# Reading a Nanobody Interface, One Edit at a Time

How does a small antibody domain hold a surface that is part grease, part positive charge and part bare backbone? The target is a bacterial methylated-DNA-[protein]-cysteine S-methyltransferase DNA binding domain-containing protein. The site studied here offers flat aromatic rings (Trp39, Trp128), several arginines (Arg47, Arg129, Arg131) and small residues such as Gly42 and Ala43, whose backbone is within reach. A binder has to satisfy all three.

Target sequence: MATLDDRPRGSQRKVYQDILLVVAQIPRGQVATYGQIAWIVGAATPRMVGYALAGLPENTDIPWQRVINSQGGLSPRGDPLAVDVQRRRLEAEGVQFGPEGRVDLDRFGWEGPDPGWLDEHGFVLAPWRRRRG

The binder is a nanobody, numbered sequentially along its chain.

Starting nanobody: QVQLQESGGGLVQAGGSLRLSCAASGSNFSEYAFDWDRQAPGKQRELVATISIRSGTLYADSVKGRFTISRDNAKNTVYLQMNSLKPEDTAVYYCNAEYYDQWSGDLDYWGQGTQVTVSS

Here is the predicted structure of the unmutated complex.
């Protein structure tokens, strides 16, 4: 019986694993944007983040509900019922939605993982990028 | 703002190769991640390949090992090298630029598309 299964799998699997690892760090009652997660991972894009979260099983412990778009809004990700679930979960965590169904990112936005955690897991943040505009 | 123009599509026989190009203009090319999507008639648009700002890549399972995305910052161009083409790869291929940062902002800019037809 040969145990040859420990070989590294592809860079694609690692990017997905890194996305989920970072998302798992978002505290209850706070939110992050797809772009924020992609920025922290570095090898990811916002679309990769969306695909990784959409592929999660329904009973996942990953707090996918805490990832929202840059306008503070919920993205359907192909399942309109998921939007209702996401909103209810965030409200149960104390996140408030304004009249247009948007979360105030200044108030509820996650500041990212602590630097020690980043070093421990080998993440290197890119230099500051100014907001577009 | 960035404007995208795809090129390199056409008719090719199964087993053949094509190289798509996506020329970007308007803003700093290096600040964007890029995607190639495709849409076949009667089907939903699907992600084909993605390249991040740091050149990390991801491929749809259906094209992995056959397609390669790359970027040339000096020419402000993204490429999709498509090898071992199959009739199932027939679609309009779209280039997409993603702008984002660590605080907010997910904006997409789309090209007009280029047709790829793979004959059996």

Structures and outcomes alike are computed, not measured: every effect reported here rests on an interface score from a structure prediction model. Each design is compared with the template, the best design so far.

## 1. Y100F

Would Y100F, in CDR3, be a gain or a loss for predicted binding to the target?

A loss, by prediction, so the template stays. In the template, binder Tyr100 packs on target Gly35, Ala38, Trp39 and Pro46, its side chain hydrogen-bonds to the backbone of Ala44, and its own backbone bonds to Arg129. Phenylalanine keeps the ring but drops the hydroxyl, so the lost side-chain bond is a likely cost. The model doesn't settle on a placement for Phe100, so its contacts can't be read.

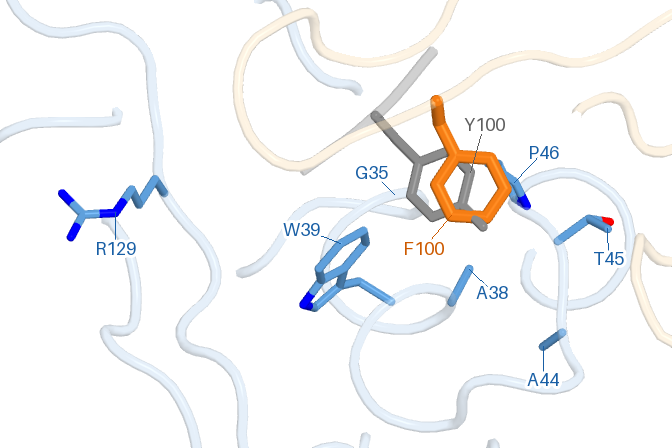
Close-up of Y100F, with the old side chain gray, the new one orange and target residues blue, including Trp39, Ala44, Pro46 and Arg129. These views use one predicted model apiece and draw its polar contacts as dashes; the text goes by what most predictions agree on, which may be fewer bonds.

## 2. A33Y

Assume A33Y is introduced in CDR1. Is binding to the target predicted to drop?

Yes, it is predicted to drop, and the template is unchanged. Binder Ala33 is a small side chain resting against target Thr45. Tyrosine is far larger, and probably too bulky for a spot that alanine fills. No reliable position emerges for the new ring, so that remains an inference.

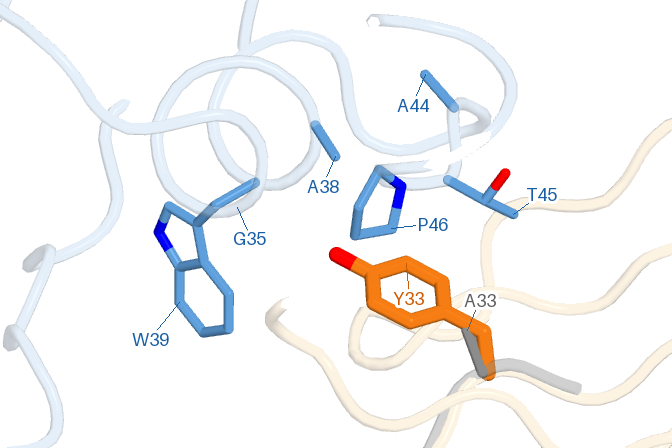
Close-up of A33Y, with target residues including Trp39, Ala44, Thr45 and Pro46.

## 3. A33L

Before A33L goes on the order sheet, at that same CDR1 position: does it hurt predicted binding?

Yes, predicted binding suffers badly, and the template stays. Again the small contact with target Thr45 is replaced by a bulkier side chain that the model can't place with confidence. Size is again the likely problem, but not all of it: leucine is smaller than tyrosine, yet its predicted loss is larger. The contacts don't say why.

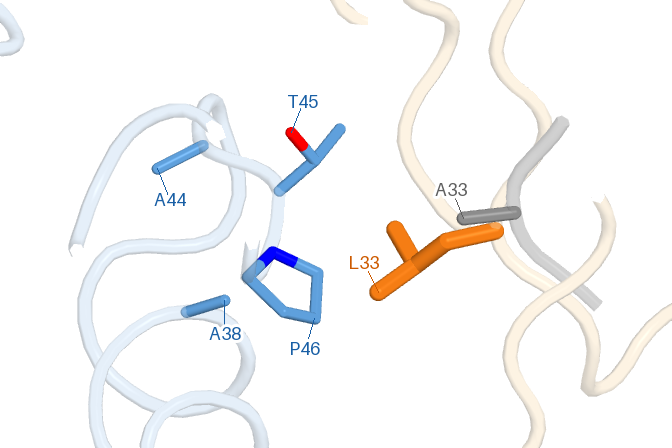
Close-up of A33L, with target residues Ala38, Ala44, Thr45 and Pro46.

## 4. Y100H

Does the Y100H variant gain or lose predicted affinity for the target?

It loses predicted affinity, and the template holds. Histidine is aromatic but smaller and more polar than tyrosine, so it probably covers the nonpolar patch of target Ala38, Trp39 and Pro46 less well. It also lacks the hydroxyl of Tyr100. Its position in the model is too uncertain to show which contacts survive.

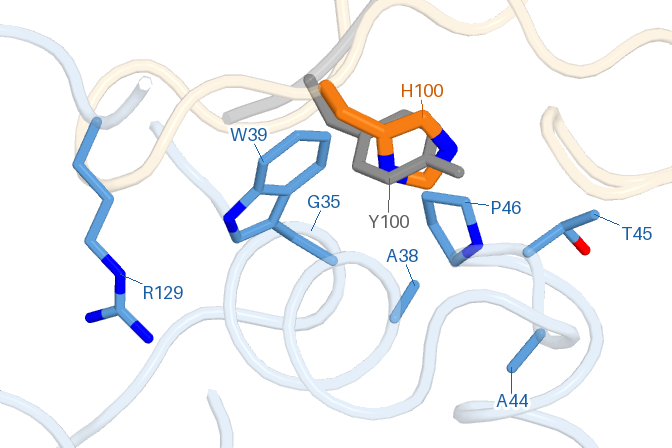
Close-up of Y100H, with target residues including Trp39, Ala44, Pro46 and Arg129.

## 5. R54L

Would R54L, in CDR2, be a gain or a loss for predicted binding?

Neither one: the design is predicted to sit about level, and the template is kept. Binder Arg54 packs on target Gly42 and its side chain bonds to the backbone of Val124. Leu54 gives up that bond but packs on Gly42 and Ala43. Nearby, binder Ser52 gains contacts with Ala43 and Ala44, while the backbone bonds from Glu31 and Tyr100 to Arg129 disappear. The added nonpolar contact may roughly offset the lost polar ones.

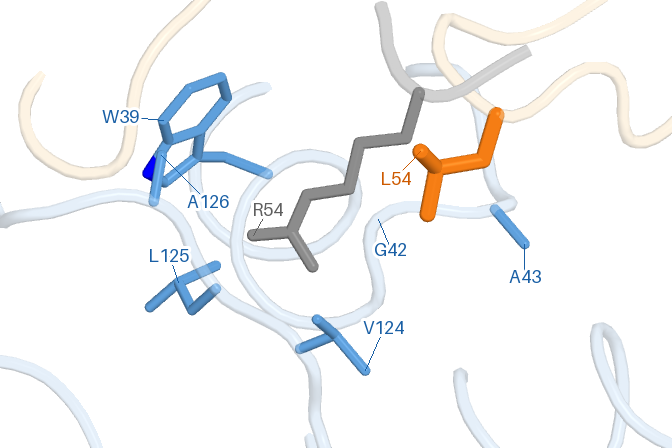
Close-up of R54L, with target residues including Trp39, Gly42, Ala43 and Val124.

## 6. S104L

Assume S104L is introduced in CDR3. Is binding predicted to drop?

Yes, and by a large margin, so the template stays. Binder Ser104 sits at the edge of the contact, only just reaching target Thr33 and Ser70. Those neighbors are polar, and a bulky, greasy leucine is probably a poor match for them. The model gives no dependable placement for Leu104.

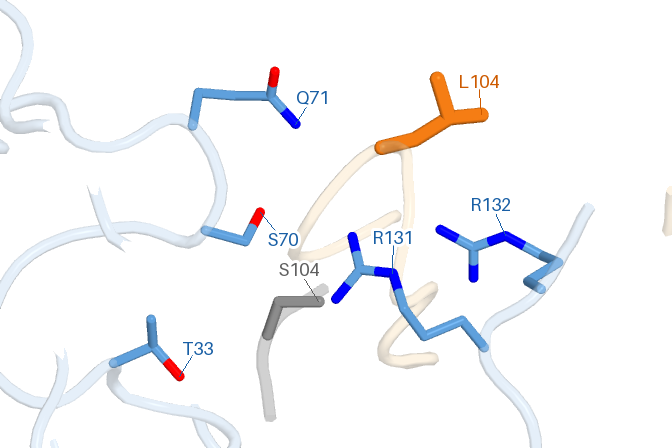
Close-up of S104L, the variant laid onto the earlier design's pose, with target residues including Thr33, Ser70 and Arg131.

## 7. Y59F

Before Y59F is ordered, in CDR2: does it hurt predicted binding?

No, it's essentially neutral in the prediction, and the template is unchanged. Binder Tyr59 reaches target Gln12 through its backbone, not its hydroxyl, so removing the hydroxyl should cost little directly. Phe59 keeps only a marginal contact with Gln12. Elsewhere, the side chains of Gln102 and Trp103 gain bonds to the backbone of Arg129.

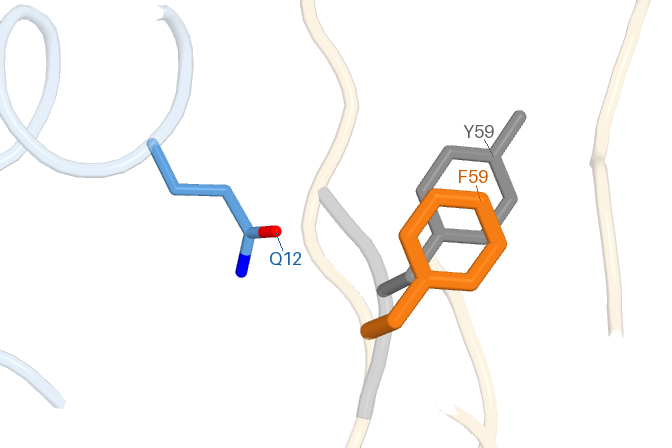
Close-up of Y59F, with target residue Gln12.

## 8. E31Y

Does E31Y, in CDR1, gain or lose predicted affinity?

Neither; predicted affinity is about the same, and the template stays. Binder Glu31 touches target Arg129 through a backbone bond, whereas Tyr31 packs its side chain on that arginine. Asp101 gains contacts with Arg131, but Tyr59, Tyr99 and Tyr100 each lose one. Aromatic rings can sit well against arginine, and here that benefit seems to be spent on the losses.

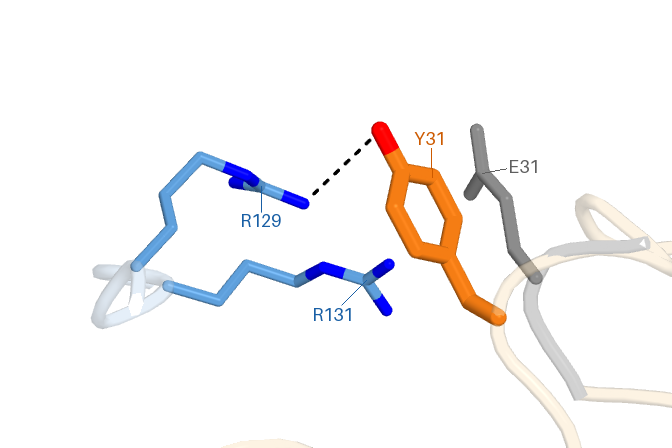
Close-up of E31Y, with target residues Arg129 and Arg131.

## 9. Y100G

Would Y100G be a gain or a loss for predicted binding?

Neither one: it is predicted to be about level, and the template is kept. This is surprising, since glycine has no side chain and leaves only faint contact with target Tyr34, Gly35, Pro46 and Ser70. The whole pose shifts, however. Asp101 now bonds to Ser70 and Trp103 packs on Arg77, while Glu31, Tyr59 and Tyr99 lose contacts. Perhaps the small, flexible residue lets the binder resettle; phenylalanine and histidine, both bulkier, fared worse.

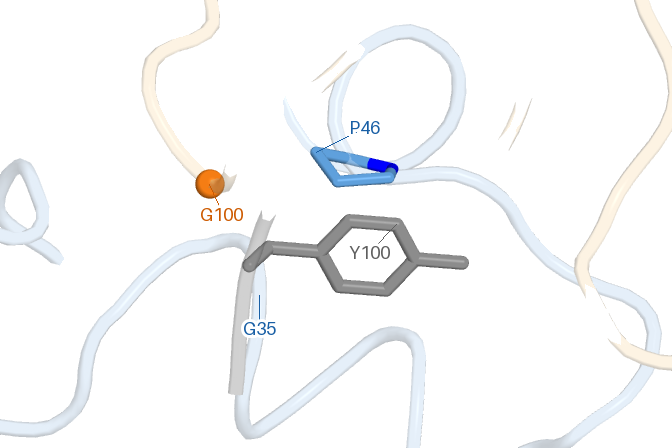
Close-up of Y100G, the old binder laid onto the new pose, with target residues Gly35 and Pro46.

## 10. Q102E

Assume Q102E is introduced in CDR3. Is binding predicted to drop?

No, it's predicted to rise, and Glu102 joins the template. Binder Gln102 bonds to target Trp39 and packs on Trp39 and Trp128. Glu102 leaves both and makes a backbone bond to Ser70 in a shifted pose. There, binder Leu47 packs on target Arg47, and Trp103 on Tyr34 and Pro46. A negative charge may suit this arginine-rich surface, though the model shows no direct pairing of Glu102 with an arginine.

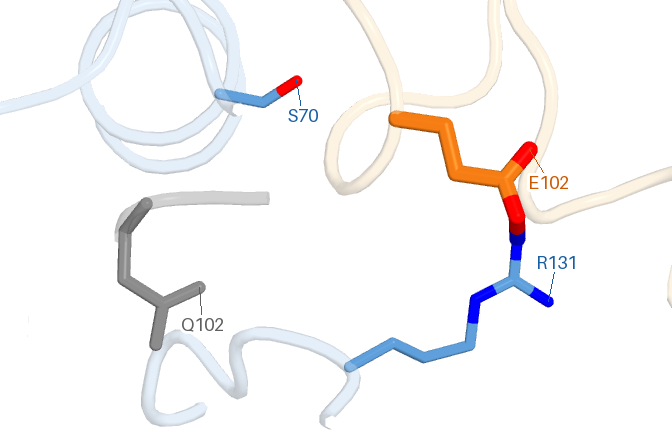
Close-up of Q102E, the old binder laid onto the new pose, with target residues Ser70 and Arg131.

## 11. D106Y

Before D106Y is ordered, in CDR3: does it hurt predicted binding?

Yes, predicted binding suffers badly, and the Glu102 template stays. In this template, binder Asp106 has no steady contact with the target, so no lost contact explains the result. Tyrosine is much bulkier and uncharged, which may disturb the loop, but the model can't place it firmly.

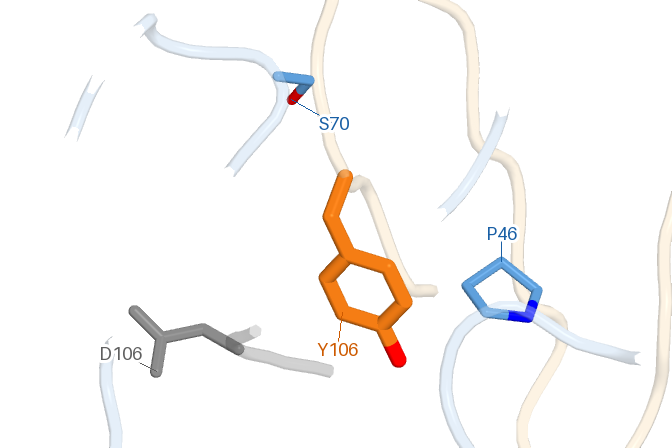
Close-up of D106Y, the variant laid onto the earlier design's pose, with target residues Pro46 and Ser70.

## 12. D101Y

Does D101Y, in CDR3, gain or lose predicted affinity?

It gains predicted affinity, and Tyr101 joins Glu102 in the template. Binder Asp101 packs on target Arg130; Tyr101 packs on Trp128 and Arg131 instead. An aromatic ring is a natural partner for another ring and for arginine, which is the likely benefit. Binder Glu31 also gains a salt bridge with Arg131.

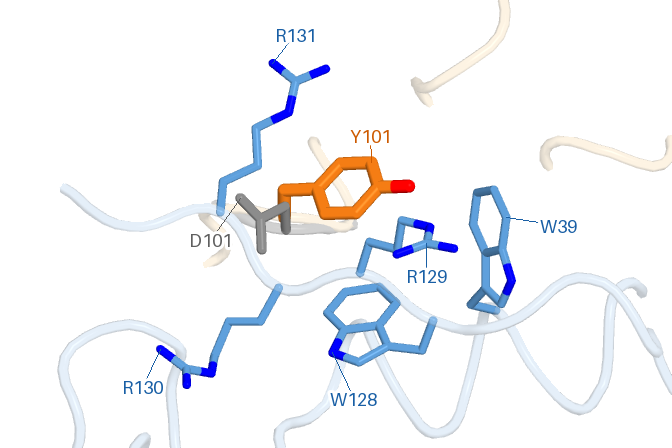
Close-up of D101Y, with target residues including Trp39, Trp128, Arg130 and Arg131.

## 13. S52V

Would S52V, in CDR2, be a gain or a loss for predicted binding?

A loss, by prediction, so the template holds. Binder Ser52 bonds to the backbone of target Gly42 and packs on Ala43. Val52 keeps the packing, but its side chain can't hydrogen-bond, which is the probable cost. A new salt bridge between Glu98 and target Arg47 doesn't make up for it in the prediction.

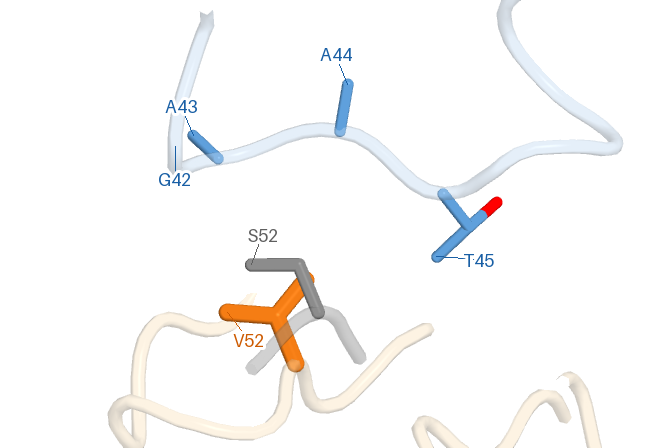
Close-up of S52V, with target residues Gly42, Ala43, Ala44 and Thr45.

## 14. Y100R

Assume Y100R is introduced. Is binding predicted to drop?

Yes, steeply, and the template is unchanged. Binder Tyr100 here packs on target Gly35, Ala38, Trp39, Thr45 and Pro46, and bonds to the backbone of Ala44. Arg100 keeps only Trp39, the pose shifts, and Glu31 loses its salt bridge with Arg131. A positive charge is probably unwelcome on a surface already rich in arginine.

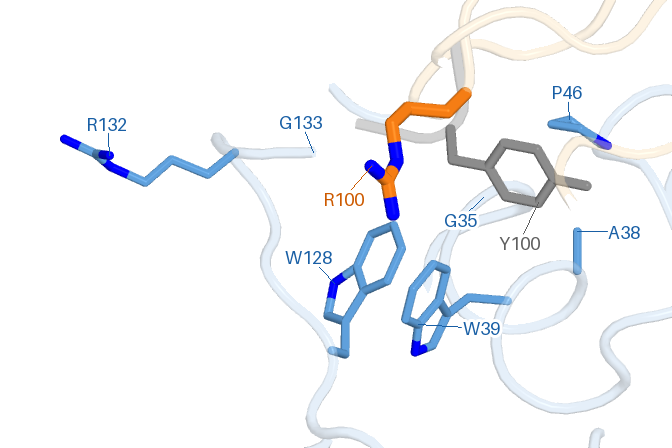
Close-up of Y100R, with target residues including Ala38, Trp39, Pro46 and Trp128.

## 15. L58P

Before L58P is ordered, in CDR2: does it hurt predicted binding?

No, the prediction says it helps, and Pro58 joins the template. Binder Leu58 packs on target Gln12, Tyr16 and Met48; Pro58, also nonpolar, packs on Gln12, Val15 and Met48. That swap alone explains little. The pose shifts too: the backbones of Leu47 and Tyr59 gain bonds to Gln12 and Gly10, and the Arg54 side chain bonds to the backbone of Val124. Proline's rigidity may favor this arrangement.

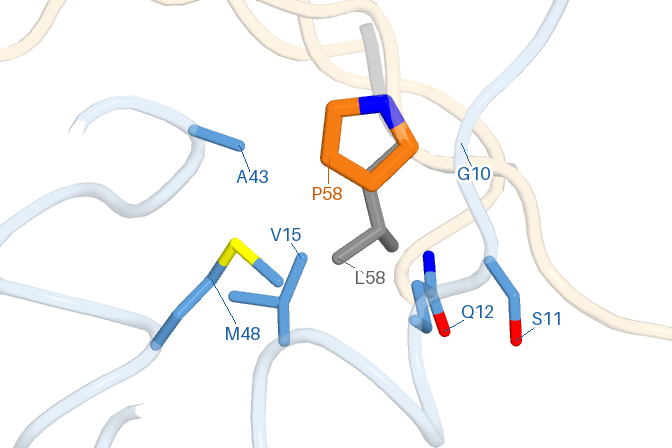
Close-up of L58P, the old binder laid onto the new pose, with target residues including Gly10, Gln12, Val15 and Met48.

## 16. Y99T

Does Y99T, in CDR3, gain or lose predicted affinity?

Neither; predicted affinity is about unchanged, and the template stays. Binder Tyr99 only grazes target Pro46, and so does Thr99. With so little contact to lose, a neutral result is reasonable, even though Leu107 no longer packs on target Arg47.

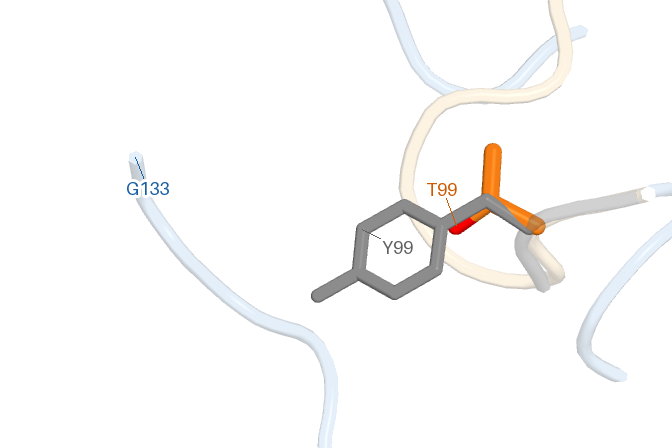
Close-up of Y99T, with target residue Gly133.

## The best design

The overall best carries Q102E, D101Y and L58P, and is predicted to bind far better than the starting nanobody.

Final nanobody: QVQLQESGGGLVQAGGSLRLSCAASGSNFSEYAFDWDRQAPGKQRELVATISIRSGTPYADSVKGRFTISRDNAKNTVYLQMNSLKPEDTAVYYCNAEYYYEWSGDLDYWGQGTQVTVSS

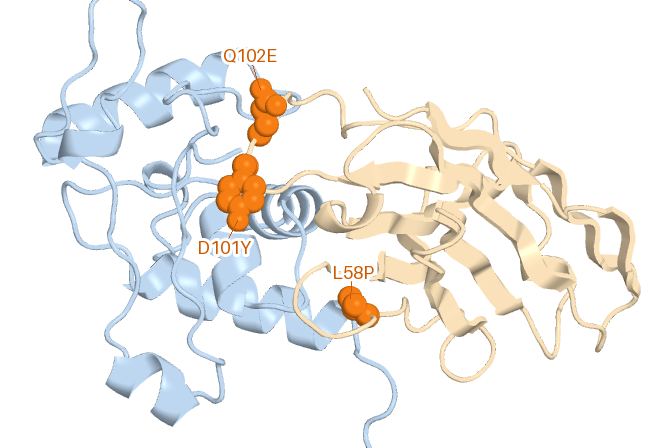
The whole final complex, with the target pale blue, the binder pale orange and the side chains that differ from the start as orange spheres.

## What this target wants from a binder

The predictions favor a binder that matches each part of the surface in kind. Around target Trp39 and Pro46, position 100 favors tyrosine, which combines a ring with a hydroxyl. Phenylalanine and histidine look worse and arginine much worse, while glycine came out level in the starting template, so tyrosine isn't strictly required. At position 101, tyrosine suits Trp128.

Near target Arg47, the final model has acidic Asp35, Asp37 and Glu98 forming salt bridges. That fits the charge, but none of the three was varied. Glu102 is favored over glutamine, for reasons the contacts leave open.

In CDR2, position 52 wants a small side chain that can hydrogen-bond to the backbone of Gly42, and position 58 favors proline against Gln12, Val15 and Met48. Positions 31, 54, 59 and 99 tolerated the one change tried at each.

What to avoid, by these predictions, is bulk at position 33, leucine at 104, tyrosine at 106 and positive charge at 100.